# An antibody Fv against the basic strand and helical face of Psb28

This site on the photosystem II reaction center protein Psb28, from Synechococcus sp., posed a mixed chemical problem. An arginine-rich strand and loop lay beside a largely nonpolar patch formed with a neighboring helix, so a binder had to cover hydrophobic surface while accommodating charges that are costly to remove from water. All structures and binding effects described here were predicted by computation, not measured in a laboratory.

Target sequence: MSKAAIQFFRGVNEPVVPDIRLTRSRDGRTGQATFRFEQPAAIAPETMGDITGMWMVDEEGEMVTREVNGKFVNGTASALEAVYSWKSEQDFERFMRFAQRYADANGLGYSQSQDSDQTEGADNQQA

Starting Fv: VH: QVQLVQSGAEVKKPGASVKVSCKASGYTFTDHFMHWVRQAPGQGLEWVGWIDPESGSTFYAQKFRGRVTMTRDTSISTAYMELSRLRSDDTAVYYCARLLTYFYEDYSSDAPWGRGTLVTVSS VL: QAVLTQPPSVSGAPGQRVTISCTGSSSNILILLRIHWYQQLPGTAPKLLIYENKNRASGVPDRFSGSKSGTSASLAITGLQAEDEADYYCQSGDFLTDTVVFGGGTQLTVL

Binder residues carry the prefix H: for the heavy chain or L: for the light chain, and target residues carry none. Numbering is sequential along each chain and follows no antibody scheme. Each design was made from the best design so far.

## CDR-H3 along the target strand

The first design carried H:Tyr102Asp. The tyrosine had rested against Arg21 and made a backbone hydrogen bond to Thr23. With the starting design as the baseline, the edit lowered predicted affinity and was dropped. The aspartate only grazed the strand, and in the shifted pose H:Phe33 left Arg26. A negative charge near arginines was apparently no substitute for the ring's reach and packing.

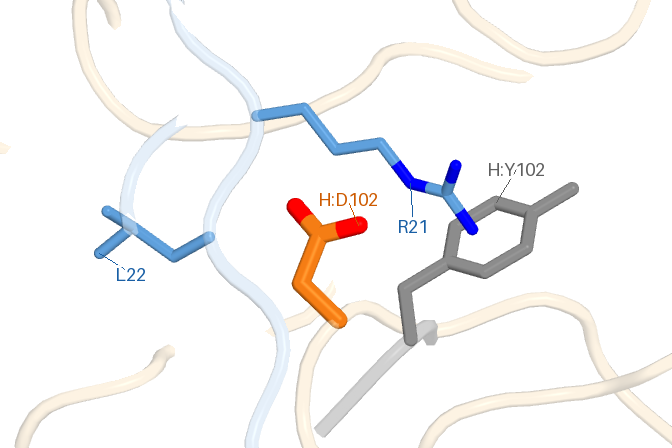
H:Tyr102Asp near Arg21 and Leu22, with the old binder laid onto the new pose, the old side chain gray, the new one orange and target residues blue. Throughout, dashed lines are the polar contacts of just the one model drawn; the description keeps to bonds found in a majority of the models.

## CDR-L1 and CDR-L3 at the helix

L:Leu32Tyr changed a CDR-L1 leucine that sat against Ile20, Leu22 and Met96. This variant was predicted to bind about as tightly as the starting design and was not kept. The tyrosine held on to Ile20 and Leu22 but traded Met96 for Ala99, whose backbone it hydrogen bonded. The pose moved and L:Ile29 left Gln100, so gains and losses may have cancelled.

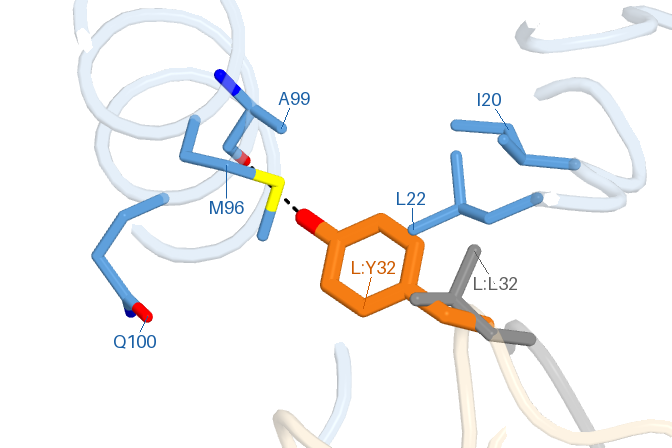
L:Leu32Tyr with Ile20, Leu22, Met96, Ala99 and Gln100.

The next design combined H:His32Tyr, L:Leu30Ala and L:Leu96Arg. The CDR-H1 histidine had brushed Arg26, L:Leu30 had touched Leu108, and L:Leu96 in CDR-L3 had covered Phe92 and Met96. The binder bearing these edits outperformed the start in predicted binding and became the best design so far. L:Arg96 formed a salt bridge with Glu93 while still lying against Met96, H:Tyr32 remained peripheral, and L:Ala30 had no steady contact. Arginine's long stem and charged tip plausibly suited this edge of the patch, but the pose also shifted and no single edit could be credited.

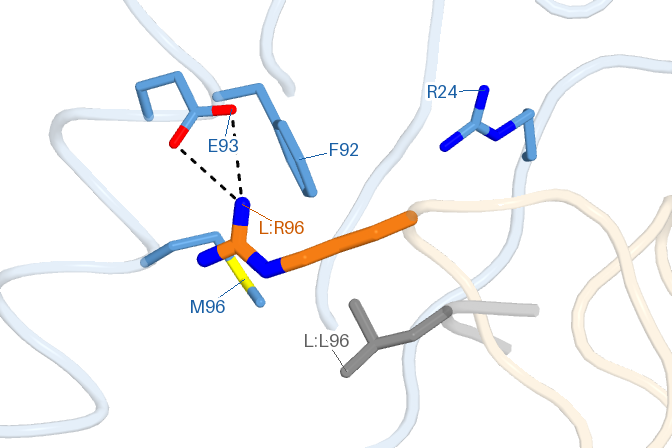
L:Leu96Arg with Arg24, Phe92, Glu93 and Met96.

L:Arg96Val then replaced the arginine that reached Glu93 and Met96. The computed outcome was no real change in binding, and the arginine stayed. Valine lost the salt bridge and scarcely reached Met96, while a shifted pose let H:Tyr104 hydrogen bond to the backbones of Ser25 and Arg26. Either those bonds compensated or the salt bridge had contributed little.

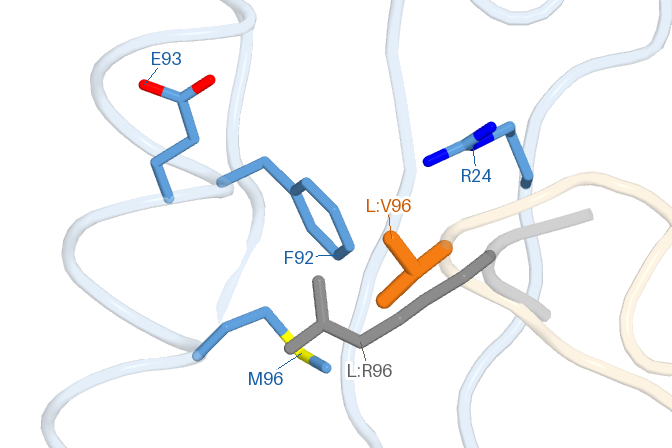
L:Arg96Val with Arg24, Phe92, Glu93 and Met96.

## The loops around Arg24 and Arg26

H:Tyr104Arg, H:Glu105Asp and L:Phe95Ile came together. In CDR-H3, the tyrosine had paired backbone to backbone with Arg24 and the glutamate had grazed Gln32. In CDR-L3, the phenylalanine had contacted Leu22, Thr23, Arg24, Trp86 and Phe92, with a backbone hydrogen bond to Arg24. Introducing the edits left predicted affinity about the same, and none was kept. H:Asp105 gained a salt bridge with Arg21, but H:Arg104 sat near the like-charged Arg26, and L:Ile95 no longer reached Thr23 or Trp86. These effects may have offset one another.

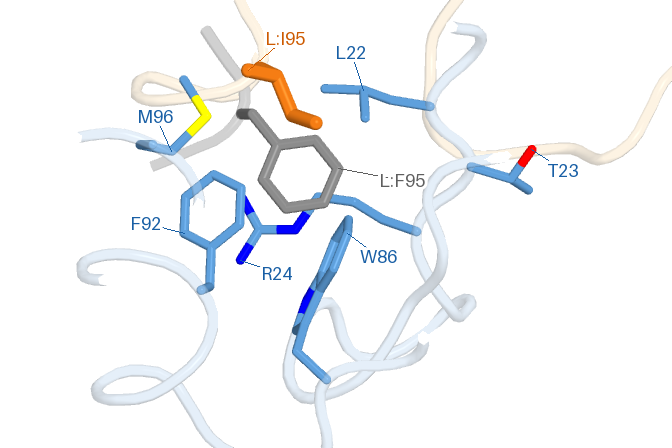
L:Phe95Ile with Leu22, Thr23, Arg24, Trp86, Phe92 and Met96.

Another design joined H:Tyr104Arg and L:Phe95Ile, both at residues bonded to Arg24, with H:Ser109Asp, at a serine lacking any steady contact. Here the edits kept modelled binding steady and were set aside. H:Arg104 preserved the backbone pairing and touched Thr23, L:Ile95 retained Leu22, Arg24 and Phe92, and H:Asp109 found no partner. The main-chain bonds evidently did not require aromatic side chains.

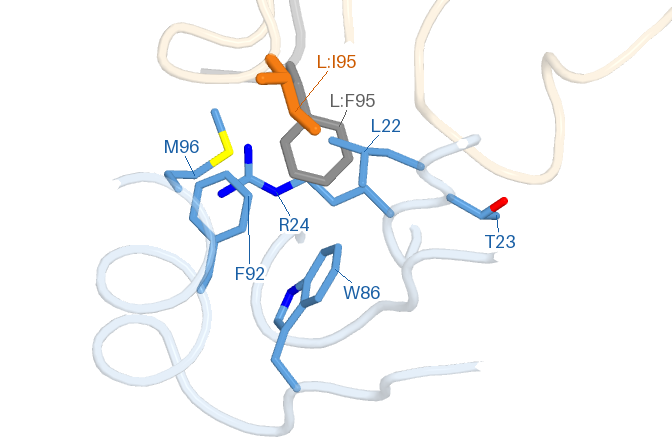
L:Phe95Ile beside Leu22, Arg24, Trp86 and Phe92.

H:Glu54Asp, H:Tyr104Ile and L:Asp98Asn altered, respectively, a CDR-H2 glutamate salt-bridged to Arg26, the tyrosine paired with the Arg24 backbone, and a CDR-L3 aspartate salt-bridged to Arg24. Against the best design so far, the combination lowered predicted affinity and was dropped. H:Ile104 kept the backbone bond, but both salt bridges disappeared, as might follow from shortening one acid and neutralizing the other. Poorer charge pairing was the likely cause, although the edits were not separated.

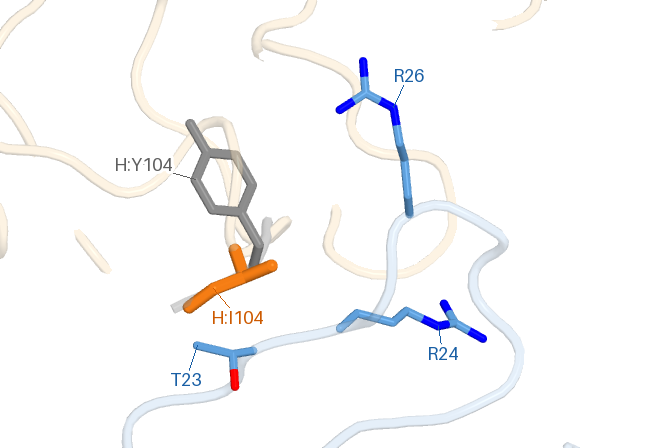
H:Tyr104Ile with Thr23, Arg24 and Arg26.

H:Phe103Asp, H:Tyr104Ile and L:Phe95Ile replaced aromatic residues that had all met Arg24, through packing, backbone bonding or both. The variant was expected to bind about as tightly as the best design so far and was not adopted. H:Asp103 hydrogen bonded to the Arg24 backbone, H:Ile104 only brushed Arg21, and L:Ile95 added Met96 while giving up Thr23 and Trp86. This part of CDR-H3 seemed adaptable, which also made H:Tyr104Ile a less likely cause of the preceding loss.

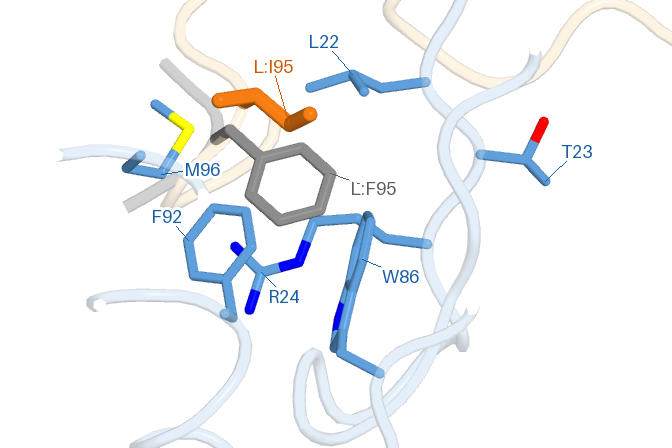
L:Phe95Ile among Leu22, Arg24, Trp86, Phe92 and Met96.

L:Phe95Ile was next made alone, removing the ring that spanned from the Leu22 to Arg24 stretch across to Trp86 and Phe92. In the prediction, this binder performed like the best design so far, which stayed in place. Isoleucine kept Leu22, Arg24, Phe92 and the backbone bond, and in the shifted pose H:Glu105 paired with Arg26. A smaller hydrophobic side chain appeared sufficient.

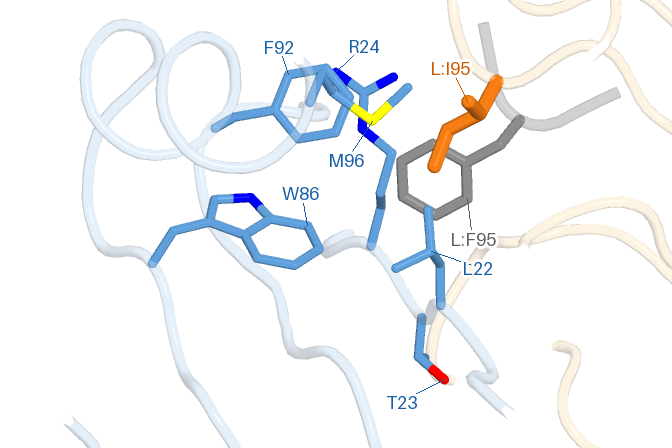
L:Phe95Ile with Leu22, Thr23, Arg24, Trp86 and Phe92.

H:Ser57Arg, at a CDR-H2 serine with no steady contact, was combined with H:Tyr104Arg and L:Phe95Ile, at the residues bonded to Arg24. The outcome was a slight gain in predicted binding, and all three edits were carried forward. H:Arg57 reached the Arg26 backbone with a hydrogen bond, H:Arg104 skimmed Arg26, and L:Ile95 lay against Leu22 and Phe92. Since the latter two edits had been neutral in other combinations, the longer reach at H:57 was a plausible but unisolated source of the gain.

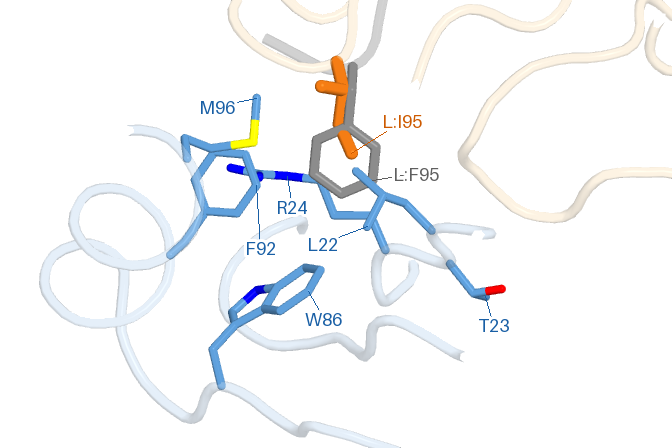
L:Phe95Ile near Leu22, Arg24, Trp86 and Phe92.

## CDR-L1 and the nonpolar patch

L:Asn28Phe changed an asparagine that had only grazed Gln100. Here the edit raised predicted binding, giving a new best design so far. The phenylalanine made no more contact with Gln100 than its predecessor. The pose shifted, bringing L:Ile95 onto Trp86 and ending the packing of L:Arg34 against Arg21. Direct contacts did not explain the gain, though an effect on how the loop sat was possible.

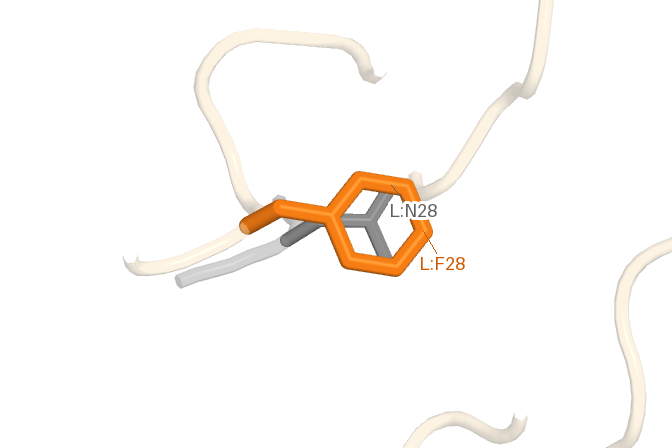
L:Asn28Phe, with no target residue close enough to be drawn.

L:Leu32Trp enlarged the leucine nestled among Ile20, Leu22, Met96 and Ala99. Relative to the best design so far, it lowered computed affinity, and leucine was retained. Tryptophan kept those neighbors and added the target's Phe95, but L:Ile31 lost Ala103 and L:Arg96 lost Met96. Tyrosine had been tolerated here earlier, so the still larger indole may have exceeded what the surrounding residues could accommodate.

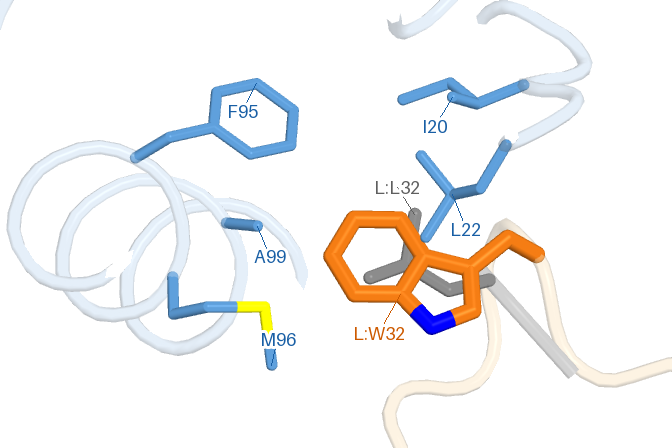
L:Leu32Trp with the target's Ile20, Leu22, Phe95, Met96 and Ala99.

## The Arg26 loop and CDR-L3

H:Glu54Asp, H:Ser108Asp and L:Ile95Phe followed. The glutamate had lain along Arg26 and formed a salt bridge with it, the serine had no regular partner, and the isoleucine had touched Leu22, Arg24, Trp86 and Phe92. Introducing these edits maintained predicted affinity, and they were not kept. H:Asp54 again fell short of a salt bridge, H:Asp108 stayed unengaged, and L:Phe95 regained Thr23. A new salt bridge from H:Asp106 to Arg21 may have compensated. This result shifted suspicion for the earlier loss toward L:Asp98Asn.

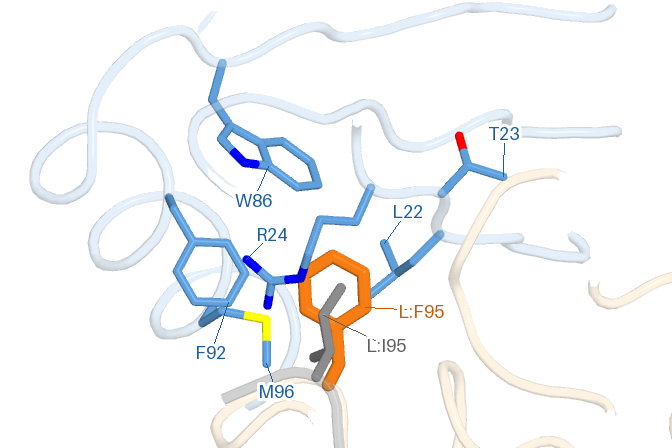
L:Ile95Phe with Leu22, Thr23, Arg24, Trp86, Phe92 and Met96.

H:Asp31Trp, H:Glu54Gln and L:Ile95Tyr changed a CDR-H1 aspartate with a backbone bond to Arg26, the glutamate paired with that arginine, and the isoleucine beside Leu22 and Phe92. The modelled outcome was no real change in binding, so the best design so far stood. H:Trp31 kept the backbone bond, H:Gln54 lay against Arg26 without a salt bridge, and L:Tyr95 contacted Leu22 and Met96 while still bonding to Arg24. The charge at H:54 looked dispensable in this setting, perhaps because H:Asp52 also paired with Arg26.

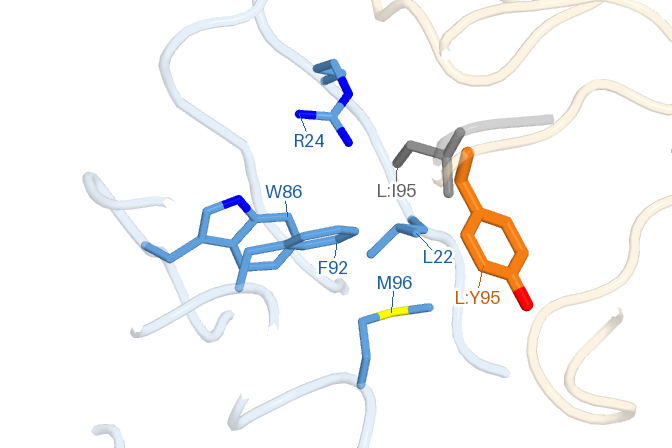
L:Ile95Tyr with Leu22, Arg24, Trp86, Phe92 and Met96.

H:Phe103Tyr added a hydroxyl to a ring that rested on Arg24 and Arg26. Here the edit held predicted binding steady and was not carried forward. The tyrosine extended to Ser25 and Gly28, while H:Asp31 lost its bond to Arg26 and CDR-L1 lost its packing with Leu108. Contact seemed to have been redistributed without net benefit.

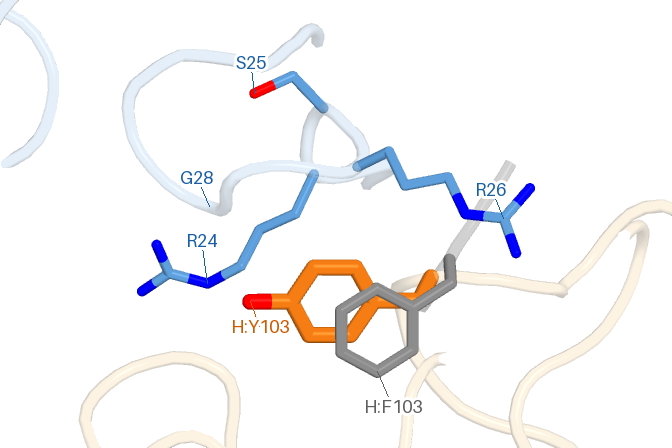
H:Phe103Tyr with Arg24, Ser25, Arg26 and Gly28.

## The charged rim

L:Glu52Tyr replaced the CDR-L2 glutamate that formed a salt bridge with Arg21. With the best design so far as the baseline, it lowered predicted affinity and was dropped. The tyrosine made no lasting contact, and H:Asp31 lost its bond to Arg26. The missing charge pair was the simplest explanation, and new contacts between the light-chain framework and the target's probably flexible C-terminal tail did not make up for it.

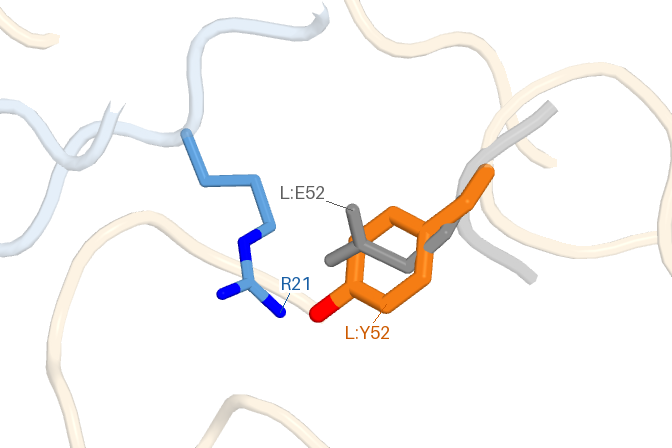
L:Glu52Tyr beside Arg21.

H:Arg57Lys exchanged the arginine that bonded to the Arg26 backbone and leaned on Asp27. The variant was computed to bind about as tightly as the best design so far, and arginine was retained. Lysine lost the hydrogen bond and hardly reached Asp27. That bond was therefore probably worth little, and any benefit of this position may have come from a long, positive side chain in general.

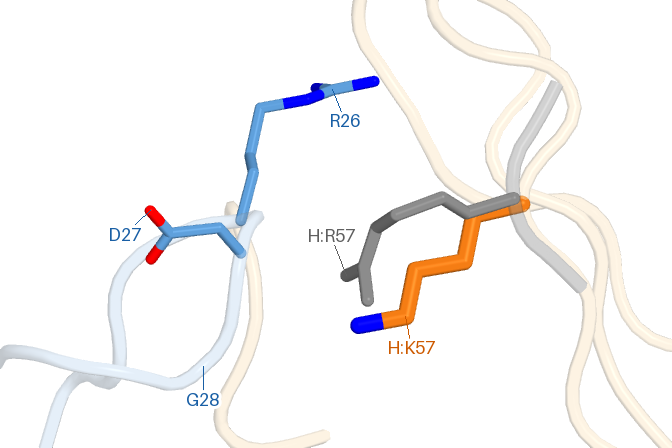
H:Arg57Lys with Arg26, Asp27 and Gly28.

H:Arg57Trp, L:Arg34Asp and L:Arg96Tyr were made together. H:Arg57 had contacted Arg26 and Asp27, and L:Arg96 had contacted Glu93 and Met96. L:Arg34, though close to the like-charged Arg21, had formed a salt bridge with Asp19 and a hydrogen bond to the Ile20 backbone. The binder bearing these edits fell far below the best design so far in predicted binding and was discarded. It could not be placed reliably on the target, so no new contacts could be read. Removing the partners of several target acids, and putting an acid near Asp19, may have spoiled the charge match, but no single edit could be blamed.

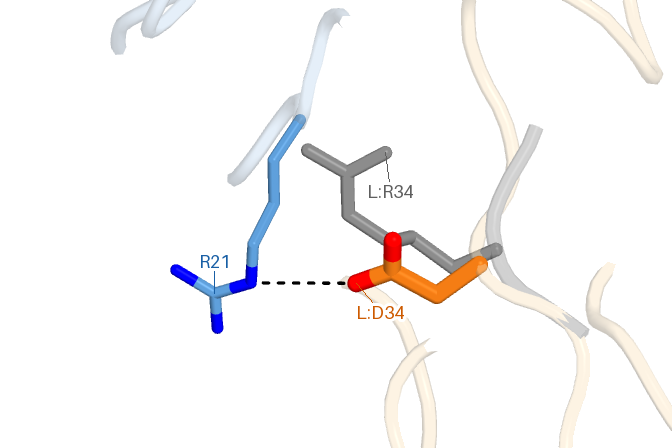
L:Arg34Asp near Arg21, with the old binder laid onto the new pose.

## The whole interface

The best design overall carried H:His32Tyr, H:Ser57Arg, H:Tyr104Arg, L:Asn28Phe, L:Leu30Ala, L:Phe95Ile and L:Leu96Arg. It was predicted to bind far better than the start, and its interface was modelled with confidence.

Final Fv: VH: QVQLVQSGAEVKKPGASVKVSCKASGYTFTDYFMHWVRQAPGQGLEWVGWIDPESGRTFYAQKFRGRVTMTRDTSISTAYMELSRLRSDDTAVYYCARLLTYFREDYSSDAPWGRGTLVTVSS VL: QAVLTQPPSVSGAPGQRVTISCTGSSSFIAILLRIHWYQQLPGTAPKLLIYENKNRASGVPDRFSGSKSGTSASLAITGLQAEDEADYYCQSGDIRTDTVVFGGGTQLTVL

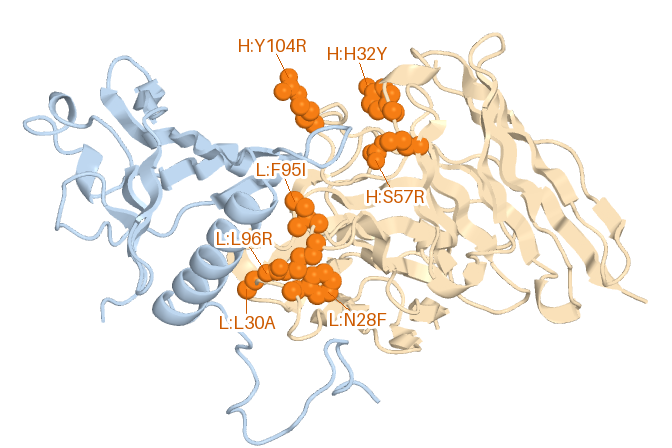
The whole final complex, with the target pale blue, the binder pale orange and side chains that differ from the start as orange spheres.

The predictions favored a binder that met the target's arginines with well-placed acids: L:Glu52 at Arg21, L:Asp98 at Arg24, and H:Asp52 with the more replaceable H:Glu54 at Arg26. Of these, only L:Glu52 was tested alone. Along the strand they preferred tyrosine to aspartate at H:102, where the final design packed against Leu22 and paired with the Arg24 backbone. At the rim they favored, as a group, positive side chains at L:34, L:96 and H:57, facing Asp19, Glu93 and Asp27, although valine at L:96 and lysine at H:57 were each tolerated.

On the nonpolar patch, the favored design placed aliphatic side chains at L:29, L:31 and L:32, while L:95 accepted isoleucine or an aromatic ring. Phenylalanine was preferred to asparagine at L:28 for reasons the contacts left unclear, and H:103 and H:104 accepted varied chemistry. The predictions argued against tryptophan at L:32, against trading the L:52 acid for a ring, and against removing several charge pairs at once.